The target is a HEPN domain-containing protein.

Target sequence: MKHEPESEARRWLLQAKHDLDDANFSSEGERFNLACFLSQQAAEKALKAYLMANKKEPWGHSVAELCEMASLKDSDFRNIKKRAATLDIYYIPTRYPNGLPGGIPSEAYLKEDAQRALSICNEVIDLVEKKIGIVKI

Starting binder sequence: SREETIEESFDALADVITGGGSEEEFERLLEELKASQFPETAEEFERLEAEMAELFEQQQEVRRARREQ

Computed backbone of the complex, before any changes:
């Protein structure tokens, strides 16, 4: 059975929304490192959903790169790219081995970090939801 | 390449964390990633391993707490 791009886009977007829900819950429970991690994961999945809905093969895991790919189709993604790209610090492979050596201890994550990450992630998901309805025609 | 393999391993671990996978699956994937490391990066990896393990434990707690609500 072949996979329809619209079906895959919906699957990615639902997963993104689930990750964001877990991120919000985590932040409320003061698990700020988890909230930041999940915010990056959610934004990545949302951007992949947009690209799949526009029949583009998404590649990579960088929010910055995925936003750039999306911006080639719709300039609204360029407007959020700089903010969204900051989530890449929470994509663990960007810090290993030549970035920040080793892990970041959980106590180094602040409530303000989590709140900012959640806000950015919400912006990305909201934009993707808005644009996917246009593509389905 | 080795970089692509490492990223794939981290992505698999992230999928287990976000998808609510089992502790057995998480530990298996983590051991596979550890086995792919060079001896000269083992200490740095140990710290990253601790970070990943904490994220997994926290997410299990979150999933459990949300199910009970």
């Amino acid at each position: 059975m072949k996979h329809e791009p619209e079906s895959e886009a919906r699957r990615w977007l639902l997963q993104a929304k689930h990750d964001l829900d877990d991120a919000n819950f985590s932040s409320e429970g003061e698990r700020f490192n988890l909230a930041c991690f999940l915010s990056q994961q959610a934004a990545e999945k949302a951007l992949k959903a947009y690209l799949m809905a526009n029949k583009k093969e998404p590649w990579g895991h960088s929010v910055a790169e995925l936003c750039e790919m999306a911006s080639l189709k719709d300039s609204d993604f360029r407007n959020i790219k700089k903010r969204a790209a900051t989530l890449d610090i929470y994509y663990i492979p960007t810090r290993y081995p030549n970035g920040l050596p080793g892990g970041i201890p959980s106590e180094a994550y602040l409530k303000e970090d989590a709140q900012r990450a959640l806000s950015i992630c919400n912006e990305v998901i909201d934009l993707v939801e808005k644009k996917i309805g246009i593509v389905k025609i | 390449s080795r970089e692509e393999t490492i990223e794939e391993s981290f992505d698999a671990l992230a999928d287990v964390i976000t998808g609510g996978g089992s502790e057995e699956e998480f530990e298996r994937l983590l051991e596979e990633l550890k086995a792919s490391q060079f001896p000269e990066t083992a200490e740095e990896f140990e710290r990253l391993e601790a970070e990943m393990a904490e994220l997994f434990e926290q997410q299990q707690e979150v999933r459990r707490a949300r199910r009970e609500q």

All structures, and all verdicts on whether a swap helped, hurt or left binding unchanged, came from computation rather than measurement.

## Mutant 1: positions 10, 11, 62 and 66

Phe10Leu/Asp11Glu/Val62Ile/Arg66Glu was predicted to bind much more weakly than the starting minibinder. In the binder's third helix, Arg66 had formed a salt bridge with the target's Asp22; glutamate put a second negative charge there, a plausible source of repulsion. In the first helix, Leu10 kept phenylalanine's contact with target Pro93 but lost Ile92. Glu11 preserved its predecessor's hydrogen bonds, and Ile62 still lay against target Phe25.

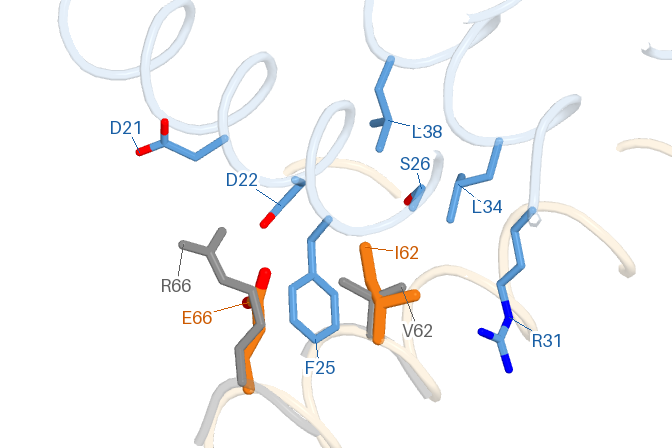
Val62Ile and Arg66Glu near target Asp22, Phe25 and Leu34, with old side chains in gray, new ones in orange and target residues in blue. In every panel, a dashed line is a polar contact in that particular model; a bond that most other predictions lack is treated as absent in the text.

## Mutant 2: positions 51 and 62

Glu51Gln/Val62Thr was predicted to be strongly deleterious. Glu51, in the third helix, had paired with the target's Arg95 and hydrogen-bonded to its Tyr109 and Ile104 backbone. Neutral glutamine traded these for a hydrogen bond to the target's Gly102 backbone. Thr62 stayed against target Phe25, exchanging contact with Arg31 for a hydrogen bond to Ser26. The lost ion pair was the likelier cause, though neither swap was tested alone.

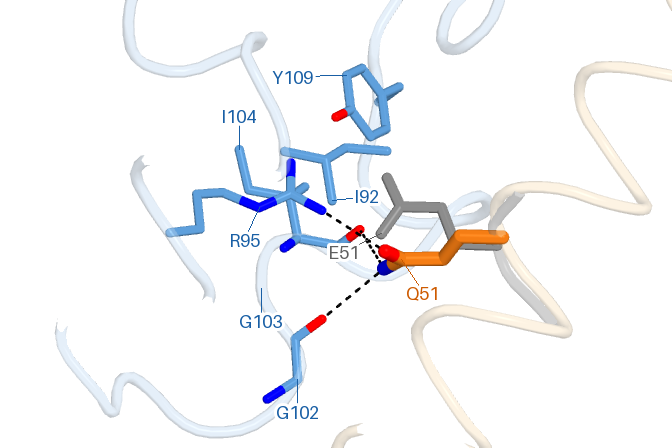
Glu51Gln beside target Arg95, Gly102, Ile104 and Tyr109.

## Mutant 3: positions 10 and 18

Phe10Arg/Thr18Ser was predicted to destabilize the complex severely. The binder could not be placed reliably, so only the old contacts offered clues. Arginine introduced a charge where Phe10 had covered the target's nonpolar Ile92 and Pro93. Thr18 had rested against target Asp19 and Gln41 while hydrogen-bonding to Lys45; serine retained the hydroxyl but lacked a methyl group that may have helped it fit.

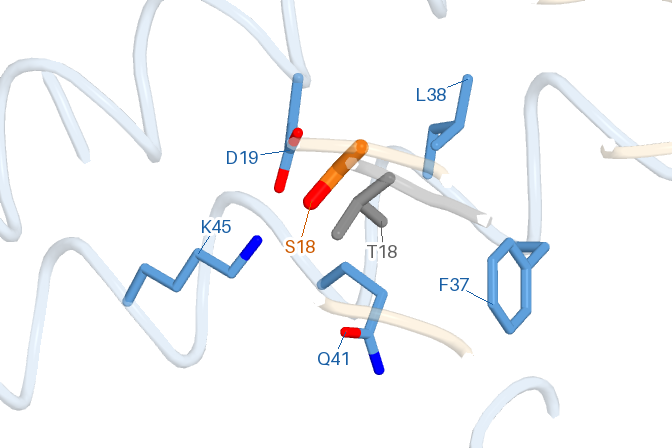
Thr18Ser, overlaid on the earlier design's pose, near target Asp19, Gln41 and Lys45.

## Mutant 4: position 55

The single swap Leu55Phe was predicted to bind far worse, and it yielded no dependable model of the complex. Leu55, midway along the third helix, had nestled against the target's Asn33, Leu34 and Phe37. Since both side chains are hydrophobic, the problem was probably shape: a broad, rigid ring may not fit where a branched chain did.

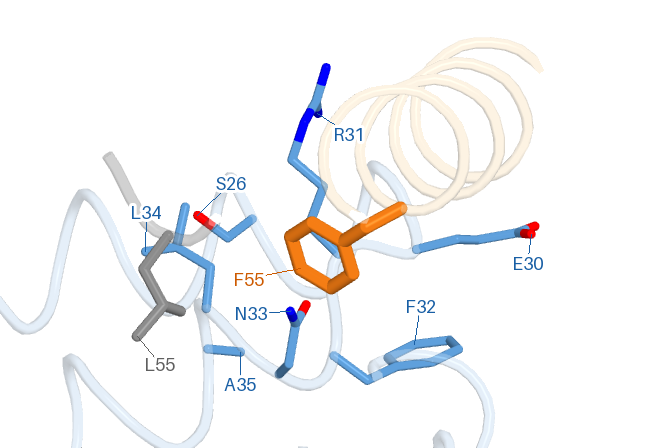
Leu55Phe, superimposed on the earlier design's pose, near target Arg31, Asn33 and Leu34.

## Mutant 5: positions 7, 47, 55 and 59

A large predicted loss of binding accompanied Glu7Ala/Arg47Asn/Leu55Lys/Gln59Glu. The binder's placement was again uncertain. Lysine would have brought a charge to the nonpolar site of Leu55, and Glu59 would have faced the target's acidic Asp22, glutamine's former hydrogen-bond partner. Either could have been costly. Glu7 had only grazed the target, and Arg47 had leaned on its Gly102.

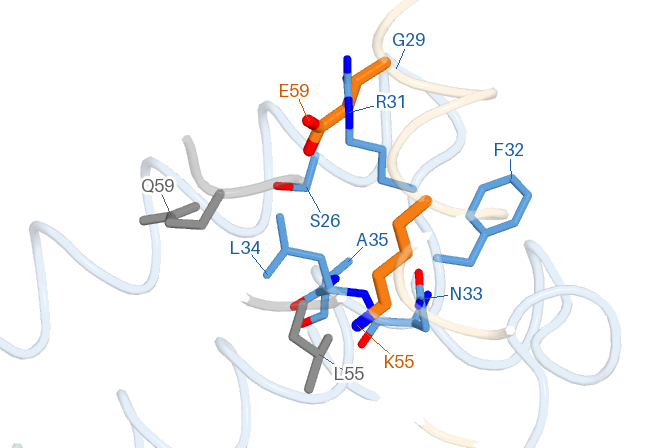
Gln59Glu and Leu55Lys, overlaid on the earlier design's pose, near target Arg31, Asn33 and Leu34.

## Mutant 6: position 41

Thr41Val was predicted to be neutral. Replacing a hydroxyl with a methyl turned a glancing contact with the target's Tyr96 into a firmer one, and binder Phe10 also reached that ring. The extra packing apparently added little, and the starting design remained the current lead.

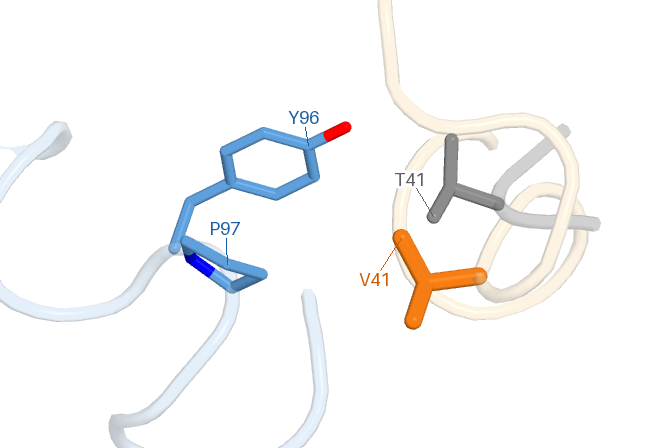
Thr41Val beside target Tyr96 and Pro97.

## Mutant 7: positions 11, 33, 52 and 59

Asp11Arg/Leu33Phe/Met52Tyr/Gln59Leu was predicted to bind much worse. Arg11 gained a salt bridge to the target's Glu44, but approached its positive Lys48 and lost the hydrogen bond to Tyr91. Tyr52 merely brushed target Ile92, where methionine had fitted closely. Leu59 met target Asp22, Leu34 and Leu38, while position 33 made no lasting contact. Elsewhere, binder Glu51 parted from target Arg95, suggesting that one new ion pair could not offset the wider disturbance.

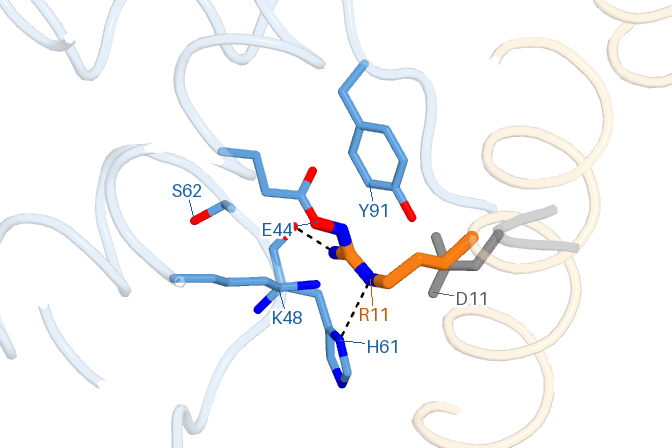
Asp11Arg among target Glu44, Lys48, His61 and Tyr91.

## Mutant 8: position 65

Ala65Glu was predicted to bind more tightly, and it became the current lead. Near the end of the third helix, alanine had simply touched the target's Phe25. Glutamate kept that contact and added a salt bridge to target Arg31, which probably explained the gain. Farther away, binder Glu7 settled against target His61, and the backbone of binder Phe38 hydrogen-bonded to target Tyr96.

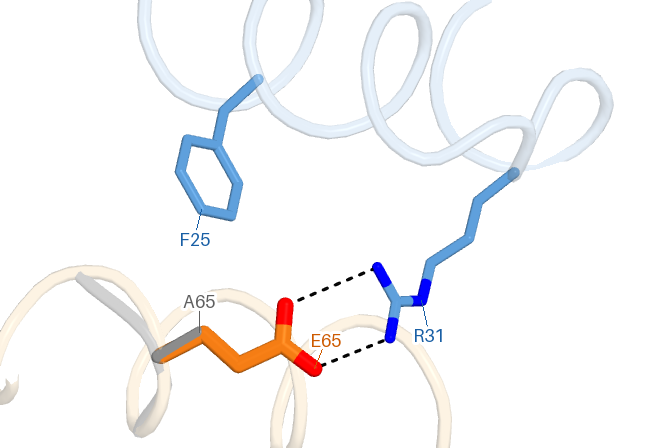
Ala65Glu with target Phe25 and Arg31.

## Mutant 9: positions 38, 44, 47 and 48

Relative to the current lead, Phe38Arg/Glu44Thr/Arg47Thr/Leu48Pro was predicted to be highly deleterious. No credible binding arrangement emerged. Leu48 had lain against the target's Ile92, Tyr96 and Gly103; proline, which lacks a backbone amide hydrogen, may have both removed this packing and distorted the third helix. The loop residue Phe38 had covered target Pro97, whereas binder Glu44 and Arg47 had bordered target Gly102.

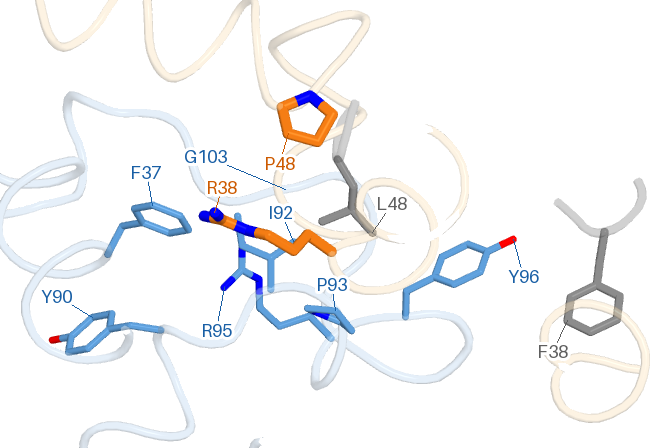
Leu48Pro and Phe38Arg, superimposed on the earlier design's pose, near target Ile92, Tyr96 and Gly103.

## Mutant 10: positions 11 and 47

Asp11Asn/Arg47Ala was predicted to stabilize the complex, and both swaps were carried forward. In the preceding lead, Asp11 had hydrogen-bonded to the target's His61 but sat near its negative Glu44. Asparagine bonded to both His61 and Tyr91 without that likely repulsion. Ala47 still touched target Gly102, so arginine's length seemed dispensable. The credit could not be divided between the swaps.

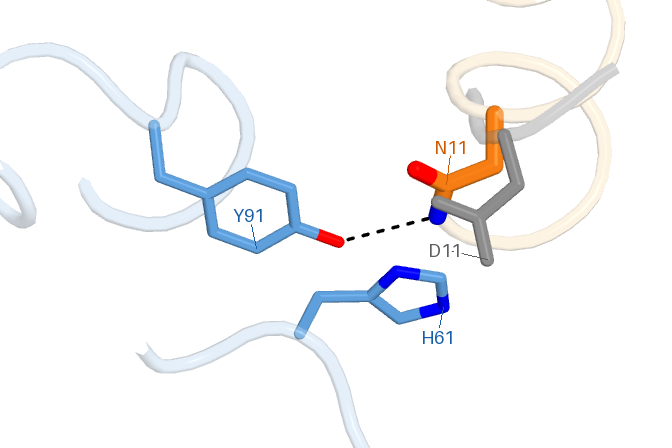
Asp11Asn beside target His61 and Tyr91.

## Mutant 11: position 58

On its own, Gln58Glu was predicted to weaken binding sharply. Glutamine, in the third helix, had fitted against the target's Arg31 and Leu34 and hydrogen-bonded to Asn33. Glutamate lost that bond, only skimmed the other two residues and formed no salt bridge with the arginine. The site seemed to need an amide, which can donate hydrogen bonds and is easier to shield from water than a carboxylate.

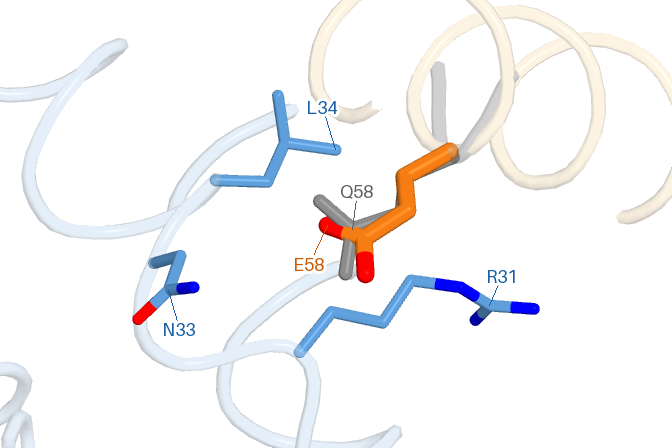
Gln58Glu near target Arg31, Asn33 and Leu34.

## Mutant 12: positions 18, 58, 62 and 66

Thr18Ser/Gln58Asn/Val62Thr/Arg66Leu was predicted to bind far more weakly, with no trustworthy placement on the target. Ser18 lacked threonine's methyl, Asn58 may have been too short to reach target Asn33, and Thr62 brought polarity next to target Phe25. Leu66 could not replace the salt bridge to target Asp22. Any of these might have contributed.

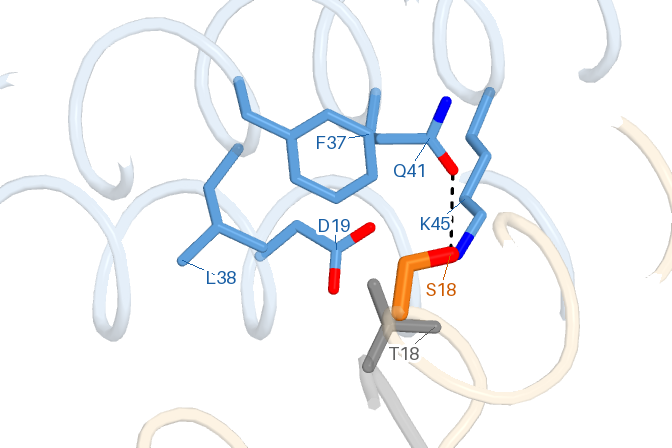
Thr18Ser near target Asp19, Phe37, Gln41 and Lys45.

## Mutant 13: positions 10 and 11

Phe10Trp/Asn11Val was predicted to bind worse than the current lead. Phe10 had touched the target's Phe37, Tyr91, Ile92 and Pro93, but the larger tryptophan kept only Ile92 and Pro93. Valine remained against target His61 without asparagine's hydrogen bonds to it and to Tyr91. Added hydrophobicity apparently did not compensate for a poorer fit.

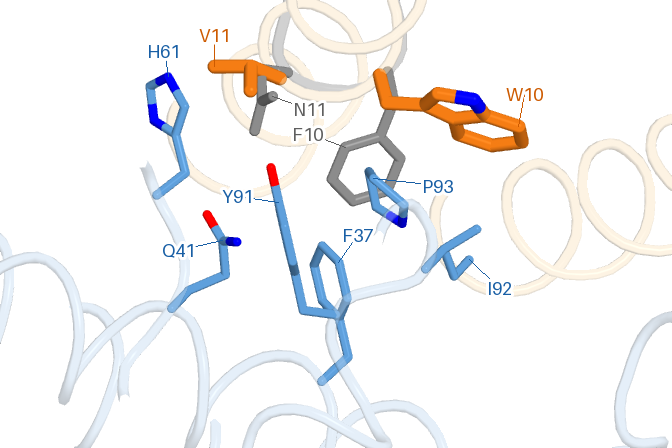
Phe10Trp and Asn11Val among target Phe37, His61, Tyr91, Ile92 and Pro93.

## Mutant 14: positions 11 and 51

Asn11Leu/Glu51Gln was predicted to destabilize the complex. Like valine, Leu11 touched the target's His61 but could not hydrogen-bond through its side chain. Gln51 gave up the links to target Arg95 and Tyr109 and only brushed the loop from Gly102 to Ile104. Both losses echoed earlier mutants, though their separate costs remained unknown.

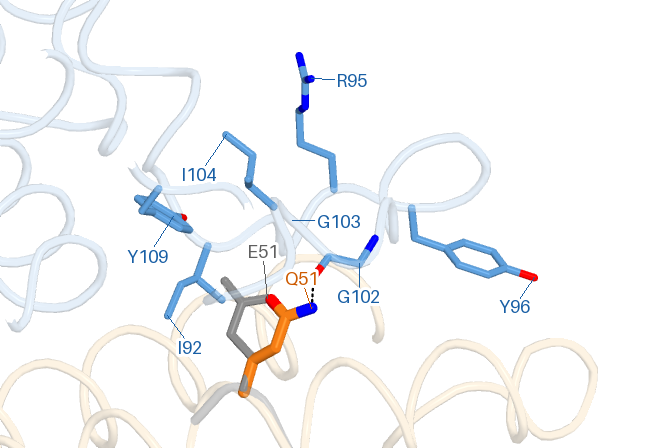
Glu51Gln with target Ile92, Arg95, Gly102, Ile104 and Tyr109.

## Mutant 15: positions 10, 12, 57 and 59

Phe10Tyr/Ala12Glu/Glu57Asp/Gln59Leu was predicted to bind better and became the current lead. Tyrosine preserved phenylalanine's contacts and added a hydrogen bond to the target's Gln41. Leu59 surrendered the hydrogen bond to target Asp22 but extended its packing from Leu34 to Leu38. Positions 12 and 57 had no persistent partners on the target. Tyr10 and Leu59 were thus the likelier contributors, although Leu59 had also appeared in the unfavorable mutant 7.

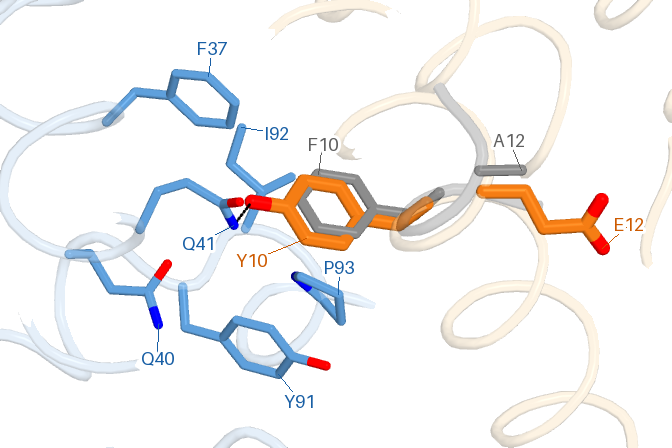
Phe10Tyr and Ala12Glu, shown with target Phe37, Gln41, Tyr91, Ile92 and Pro93.

## Mutant 16: positions 10 and 59

Tyr10Met/Leu59Met was predicted to be deleterious and was not retained. Met59 touched the same target residues as leucine. Met10, however, lost the hydrogen bond to target Gln41 and the contacts with Phe37, Tyr91 and Ile92, lying instead against Pro93 and Tyr96. This pointed to the missing aromatic ring and hydroxyl as the probable cause.

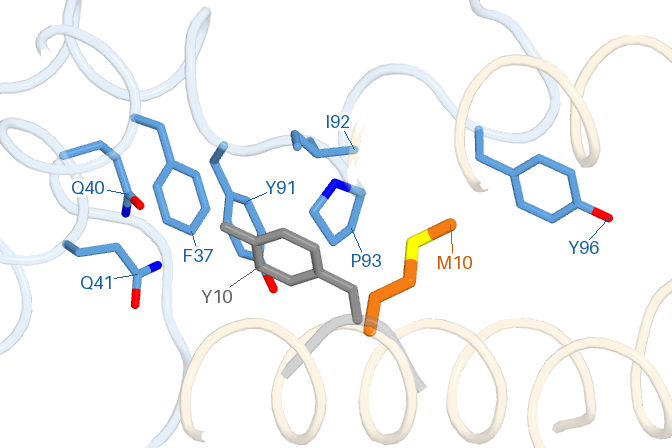
Tyr10Met among target Phe37, Gln41, Tyr91, Ile92, Pro93 and Tyr96.

## What the target wants

The best design overall was mutant 15, which carried Phe10Tyr/Asp11Asn/Ala12Glu/Arg47Ala/Glu57Asp/Gln59Leu/Ala65Glu. It was predicted to bind much more tightly than the starting binder, and its interface was modelled with confidence.

Final binder sequence: SREETIEESYNELADVITGGGSEEEFERLLEELKASQFPETAEEFEALEAEMAELFDQLQEVRRERREQ

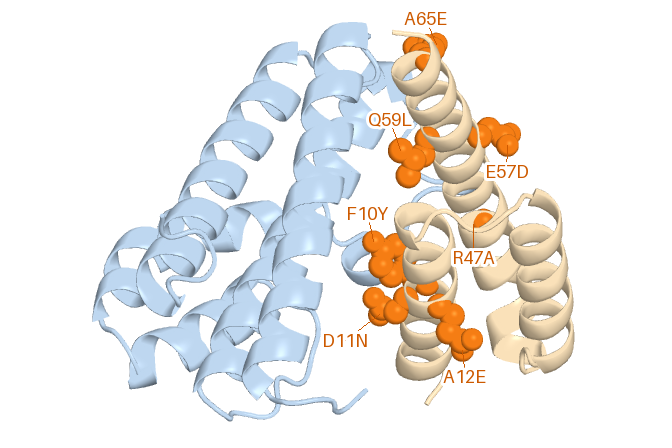
The final complex, with the target in pale blue, the binder in pale orange and side chains differing from the start as orange spheres.

In the binder's first helix, the predictions favored tyrosine at 10, filling the target's patch of Phe37, Tyr91, Ile92 and Pro93 while bonding to Gln41. They also favored neutral, polar asparagine at 11 facing target His61 and Tyr91, and threonine at 18 beside target Lys45.

Along the third helix, they favored aliphatic side chains on nonpolar surfaces: Leu48 against target Tyr96, Leu55 and Leu59 around target Leu34, and Val62 against target Phe25. Position 58 called for glutamine's amide next to target Asn33. The preferred charges complemented the target's, with Glu51 opposite its Arg95, Glu61 and Glu65 opposite its Arg31, and Arg63 and Arg66 opposite its Asp22.

Single swaps argued most clearly against an aromatic ring at 55 and an acid at 58. Combined swaps suggested also avoiding acids facing target Asp22, loss of the charge at 51, nonpolar side chains at 11, nonaromatic or oversized ones at 10, and proline within the third helix.